# A nanobody interface on a *Ferranicluibacter rubi* translational repressor

A leucine in one loop of the target lies against a cluster of aromatic side chains on the starting nanobody. The target is the cytotoxic translational repressor of a toxin-antitoxin stability system from *Ferranicluibacter rubi*. All structures and changes in binding described here come from calculation, not experiment.

Target sequence: MKRVAYSKQAESYLKRVQPRRRKAIVEKIEAYARGESVDAKPLKGGAMVRIRIGGDRAIVDSLTALVIVVKVGPRGDVYKE

Starting nanobody: QVQLVESGGRLVQTGGSLRLSCAASGDTSSIIAMGWFRQAPGKEREFVAAIILSNDSTYYADSVAGRFTISRDNAKNTVALQMNSLKPEDTAIYYCAALSVDSGGPGFYYWGQGTQVTVSS

Computed backbone of the complex, before any changes:
């Protein structure tokens, strides 16, 4: 199982969202870190992966032996801005 | 653009110590993590250590845990890797890496050119 690290943006978002959304996001990212199948899409450049968690999206790195959660947020906020 | 410059790689004996340094310059405000990777001849580049810049949390590969320490210089965009109890298996080119995220993109890794560490028997 890879360890998970969160960026400042990701931590801030997780602190302010409803507990059910936070739990869902954390559980999905941890499933990804265990190598389980999740709704994930490689992004241009190959270093990043986008994970879908209901109405939220997470961007994580794919290059390290850990999973760095770069961004988390609702659809549209994470990839375009 | 971010530029990363490593220094400090050299030949050392088994059991020795070595300190690597990496200086980041350019548009460094978007860097969220810095770290080190290494690549031995004939092997894939592997993660060594990382530091998350927002809270200084550190992470290490199992193979170096307890022997290597990543740190950063306050008020500077410099990270260091203190390597103790070096083994021949630590011989590799060590690359500094920075994970950068601007507001519009998904993130991007910047890489230094690498510094050679050789640990003799």
């Amino acid at each position: 199982m890879k360890r998970v690290a969160y960026s400042k943006q990701a931590e801030s978002y997780l602190k302010r969202v409803q507990p059910r959304r936070r739990k869902a996001i954390v559980e999905k990212i941890e499933a990804y870190a265990r190598g389980e199948s999740v709704d994930a899409k490689p992004l241009k450049g190959g270093a990043m992966v986008r994970i879908r968690i209901g109405g939220d999206r997470a961007i994580v790195d794919s290059l390290t032996a850990l999973v760095i959660v770069v961004k988390v947020g609702p659809r549209g906020d994470v990839y375009k801005e | 653009q971010v530029q990363l410059v490593e220094s400090g790689g050299r030949l050392v004996q088994t059991g020795g110590s070595l300190r690597l340094s990496c200086a980041a310059s350019g548009d460094t405000s978007s860097i969220i993590a810095m770290g080190w990777f290494r690549q031995a001849p004939g092997k894939e580049r592997e993660f060594v250590a990382a530091i998350i810049l927002s809270n200084d949390s550190t992470y290490y590969a199992d193979s170096v845990a307890g022997r290597f320490t990543i740190s950063r210089d306050n008020a500077k965009n410099t990270v260091a890797l203190q390597m103790n109890s070096l083994k021949p298996e630590d011989t590799a080119i060590y690359y500094c890496a920075a994970l950068s995220v601007d507001s519009g993109g998904p993130g991007f890794y910047y890489w230094g050119q690498g510094t050679q560490v050789t640990v003799s028997s």

Numbering runs sequentially along each chain and follows no antibody scheme. Residues belong to the nanobody unless labelled as the target's.

The leucine, target L63, meets framework F37 and W111 and CDR3 Y109. Beside it, F47 covers target T64, A65 and L66. CDR1 I32 rests on target V70, CDR2 reaches target R3 and A5, and CDR3 crosses the target's strands to hydrogen-bond with its K71. Each candidate is compared with the parent sequence, the best design up to that point.

## CDR3 near target L63 and K71

The first candidate, F108Q/Y109W, outperforms the starting design in silico. Position 108 only grazes target M48 with either side chain. Tryptophan at 109 keeps the tyrosine's hydrogen bond to target D61 and its packing on D61 and L63, while exchanging target A47 and M48 for T64. The larger ring may fit this loop better, although neither mutation is tested alone. Both enter the parent sequence.

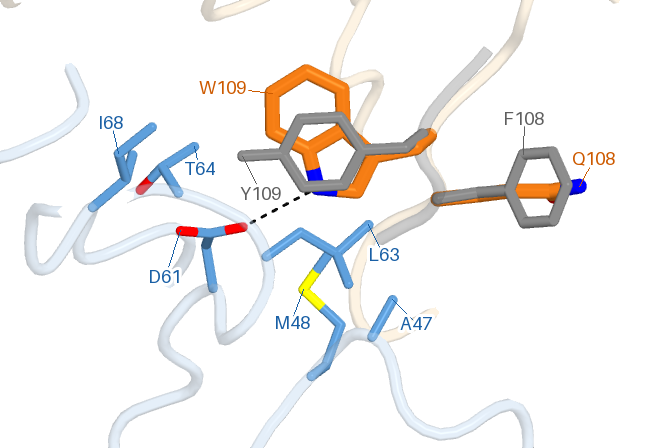
F108Q/Y109W beside target M48, D61, L63 and T64, with old side chains gray, new ones orange and target residues blue. Each close-up shows one of several predicted models, with close polar atoms joined by dashes; some don't hold up in repeat predictions, and the text doesn't count them.

G105S leaves the prediction essentially unchanged. Serine keeps the backbone hydrogen bond to target K71, which needs no particular side chain. S103 loses its own bond to that lysine and W109 loses contact with target D61, at no evident net cost. Glycine stays.

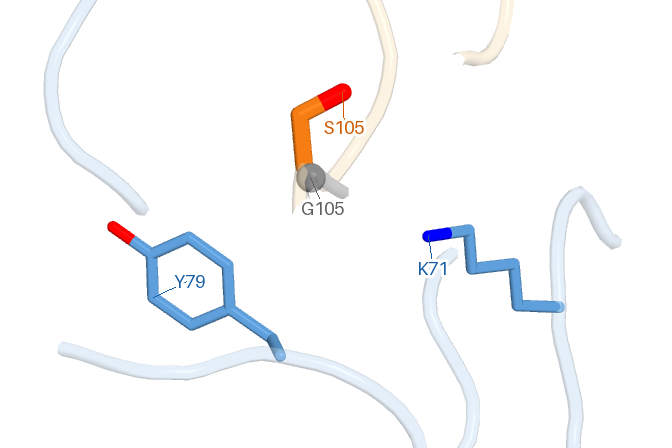
G105S with target K71 and Y79.

## CDR2 near the target's helix

S54G is disfavored by the calculation. Serine only brushes target Y6 and K8, and glycine retains just the slight contact with K8. N55 gains a hydrogen bond to target E11, but F47 leaves target T64, and D102 and S103 lose their backbone bonds to target K71. A more flexible CDR2 may seat the nanobody less well.

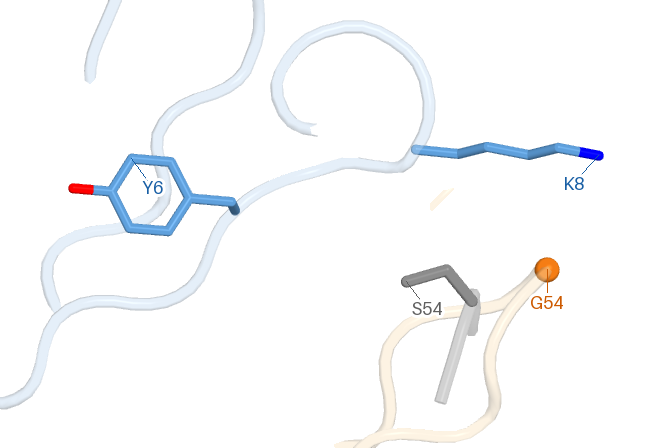
S54G with target Y6 and K8.

S54F outperforms the parent sequence in silico and is carried forward. Where serine hardly reached the target, phenylalanine packs against its S7, K8 and E11, at the start of a helix. Lysine and glutamate have hydrocarbon stems that can support a ring, which probably explains the gain. It comes even though W109 loses its hydrogen bond and packing with target D61.

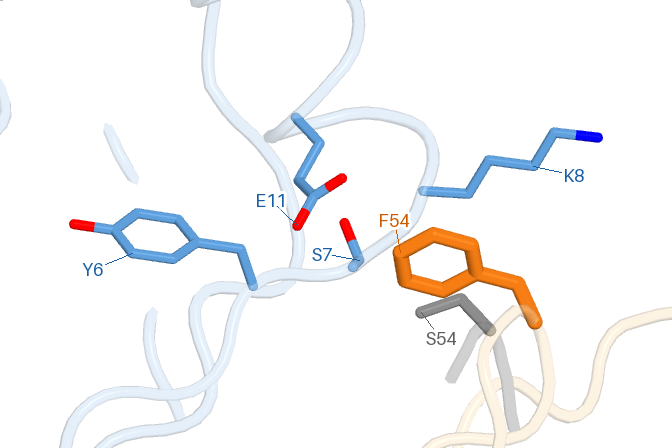
S54F with target Y6, S7, K8 and E11.

## Contacts along the target's strands

The calculation rates G105Q about level with the parent sequence, and it is not adopted. Like glycine, glutamine bonds to target K71 through its backbone, so the longer side chain appears to add little.

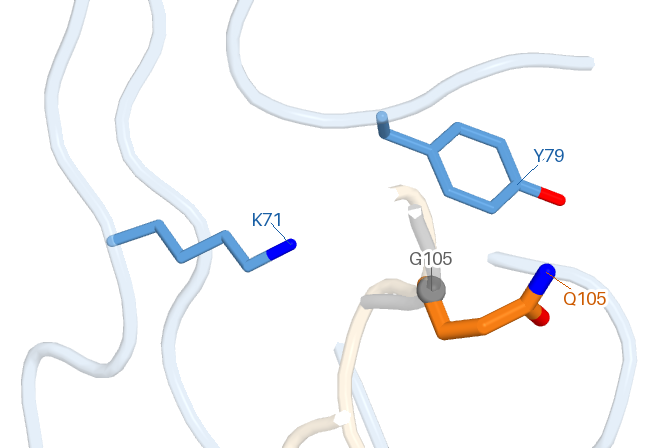
G105Q with target K71 and Y79.

I52G underperforms by a wide margin in silico. This CDR2 isoleucine packs on target A5 and I68, both in strands, and with glycine the complex can no longer be modelled with confidence. Removing the branched side chain presumably leaves a hydrophobic gap and loosens the loop.

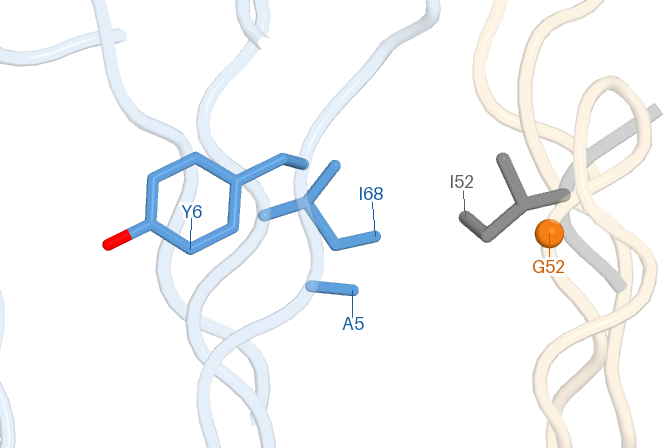
I52G with target A5, Y6 and I68.

## The aromatic contacts of CDR2 and CDR3

F54Y is neither favored nor disfavored by the calculation. Tyrosine preserves the packing on target S7, K8 and E11 and adds a hydrogen bond to E11. That bond may merely replace bonds to water, leaving the ring as the useful feature. Phenylalanine is retained.

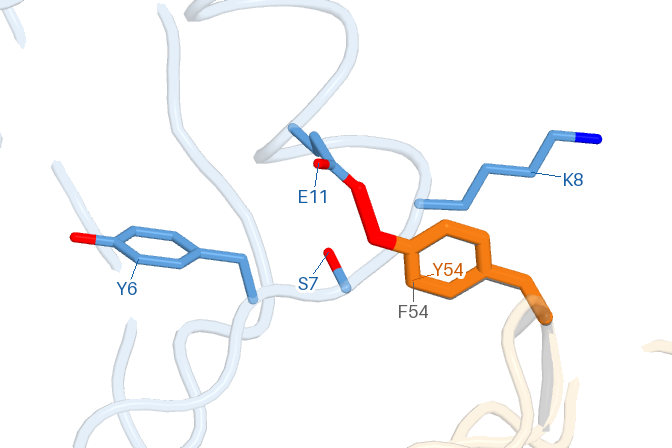
F54Y with target Y6, S7, K8 and E11.

The calculation strongly disfavors W109N. Tryptophan in the parent sequence packs on target L63, T64 and I68, whereas asparagine offers only a hydrogen bond to target D61. F37 and F47 also lose target T64, and I52 loses target I68, while G104 gains a backbone bond with target E81. The polar contacts seem a poor substitute for a large ring that supports the surrounding packing.

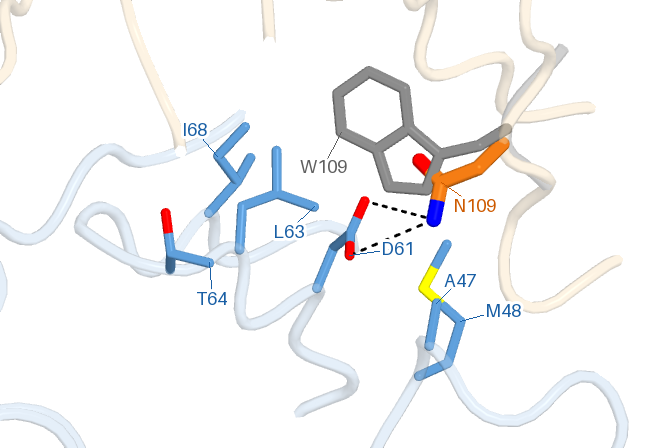
W109N with target D61, L63, T64 and I68.

## The hydrophobic patch around target I68

L99I, in CDR3, is favored by the calculation and joins the parent sequence. Leucine packs only on target I68, while isoleucine spans target M48, I68 and V70. Nearby, V101 gives up target V70, and W109 trades target I68 for D61. The two side chains are isomers, so shape is the likely cause: branching closer to the backbone appears to suit this patch.

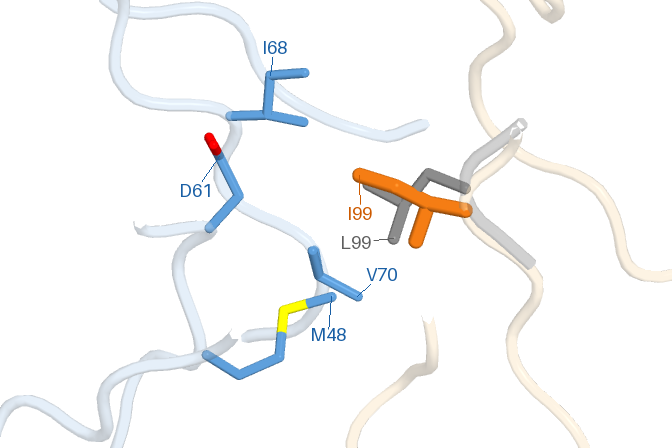
L99I with target M48, D61, I68 and V70.

A33F, in CDR1, underperforms in silico. Alanine lies at the limit of contact with target I68. Phenylalanine packs against it, and W109 gains target A47. These added contacts do not explain the decline, though the ring may crowd a region already occupied by I52 and I99.

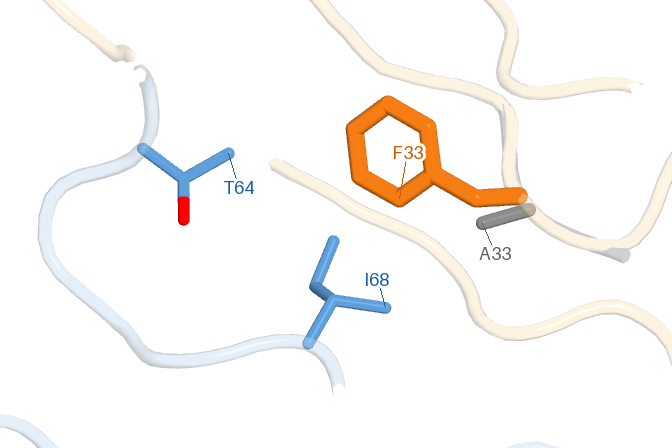
A33F with target T64 and I68.

## The CDR3 loop

V101Q/W109F is heavily disfavored by the calculation. In the parent sequence, valine packs on target K71 and tryptophan on target D61, L63 and T64, but the candidate yields no reliable binding geometry. One mutation makes a nonpolar contact polar and the other shrinks a ring, and either or both could be responsible.

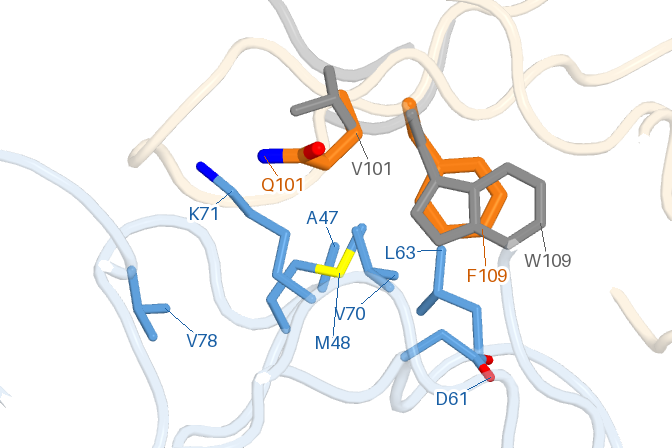
V101Q/W109F laid onto the parent sequence's pose, with target M48, D61, L63 and K71.

G107R also underperforms severely in silico. Glycine sits just within reach of target M48 and V70, and with arginine the nanobody has no dependable modelled position. There may be no room here for a long, charged side chain, or the loop may need a backbone conformation that glycine adopts easily.

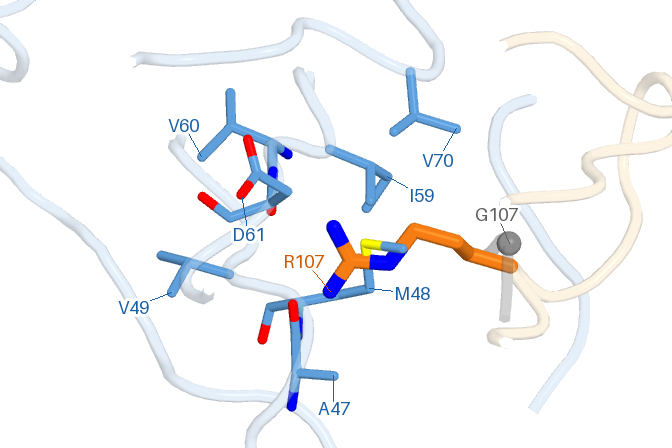
G107R laid onto the parent sequence's pose, with target M48, I59, D61 and V70.

With G104D, predicted binding stays about the same. Glycine forms a backbone-to-backbone hydrogen bond with target K80, whereas aspartate only skims target K71, Y79 and K80. The acid forms no salt bridge with either lysine, and the lost bond seems to matter little. Glycine is kept.

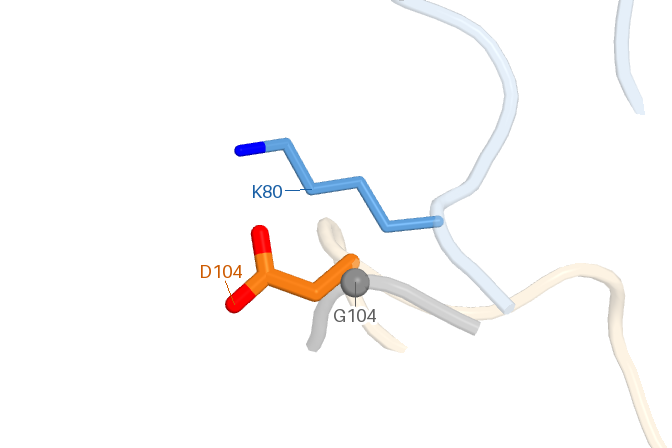
G104D with target K80.

## The margins of CDR2 and CDR3

The calculation disfavors T58I by a large margin. Threonine, in CDR2, makes only glancing contact with target R3, and isoleucine has no stable target contact. I99 also loses target M48. These small changes hardly explain so large a decline, and an indirect effect on the nanobody's own structure is possible.

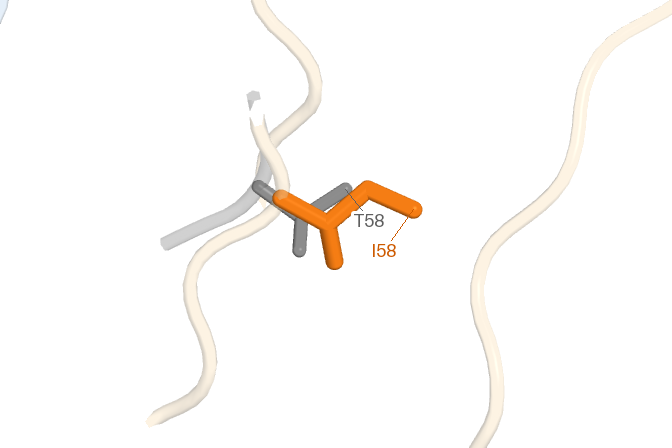
T58I, with no target residue close enough to be drawn.

G105Q, now made in the parent sequence containing I99, again performs on a par with it in silico. The backbone bond to target K71 persists, and the mutation is not kept.

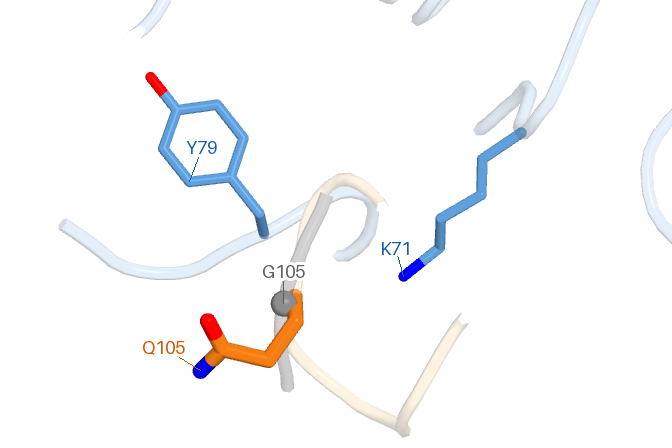
G105Q with target K71 and Y79.

T58S makes no appreciable difference to the calculation, and threonine remains. Serine, like isoleucine, loses the faint contact with target R3, so that loss is unlikely to explain the isoleucine result. The position more probably prefers a small, hydroxyl-bearing side chain.

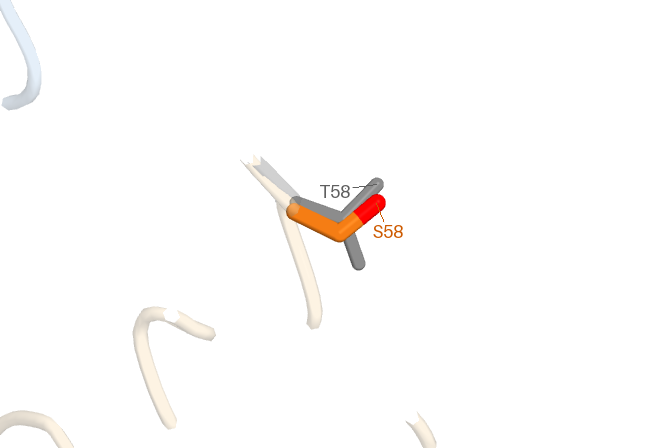
T58S, with no target residue close enough to be drawn.

G104T roughly matches the parent sequence in silico and is set aside. Threonine gives up the backbone bond with target K80 and only brushes target Y79 and K80. As with aspartate, that bond appears dispensable.

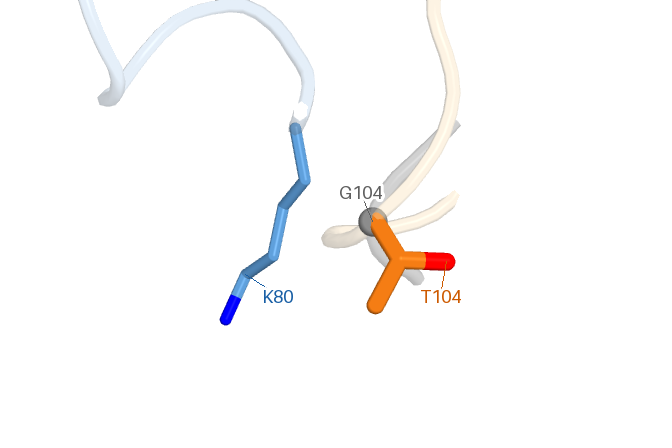
G104T with target K80.

P106F is strongly disfavored by the calculation. Proline nestles against target L43, I59 and Y79, and phenylalanine leaves the docking uncertain. The larger ring may overfill this hydrophobic recess, and the mutation also removes proline's constraint on the loop.

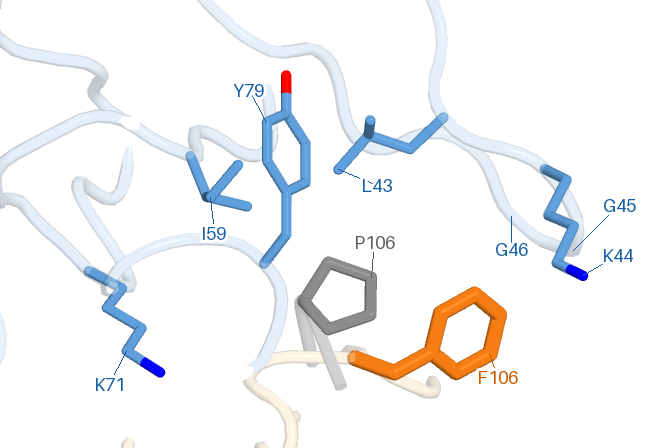
P106F with target L43, I59, K71 and Y79.

## What the target asks of a binder

The best design carries S54F/L99I/F108Q/Y109W. It far outperforms the starting nanobody in silico, and its interface is modelled with confidence.

Final sequence: QVQLVESGGRLVQTGGSLRLSCAASGDTSSIIAMGWFRQAPGKEREFVAAIILFNDSTYYADSVAGRFTISRDNAKNTVALQMNSLKPEDTAIYYCAAISVDSGGPGQWYWGQGTQVTVSS

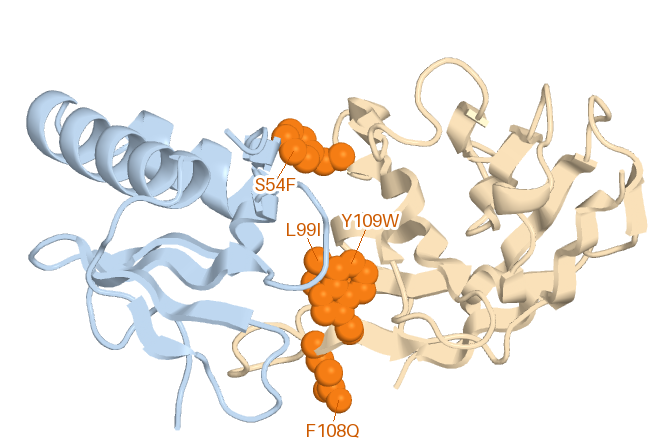
The final complex, with the target pale blue, the nanobody pale orange and the side chains that differ from the start as orange spheres.

The predictions favor an interface built on well-fitted nonpolar side chains. The target's L63–L66 loop is covered by aromatics: a large ring at 109, with tryptophan in the best design, and the unmutated F37, F47, Y59 and W111. The target's strands suit branched aliphatic residues, with I52 on target A5 and I68, and I99 on target M48, I68 and V70. Phenylalanine or tyrosine at 54 extends the interface onto target S7, K8 and E11, while compact P106 fits against target L43, I59 and Y79.

Positions 104 and 105 tolerate the polar substitutions tried without benefiting from them, and position 58 accepts threonine or serine. The calculations argue against glycine at 52 or 54, bulky replacements at 33, 58, 106 or 107, and the V101Q/W109F pair. They also argue against giving up the ring at 109 for a hydrogen bond.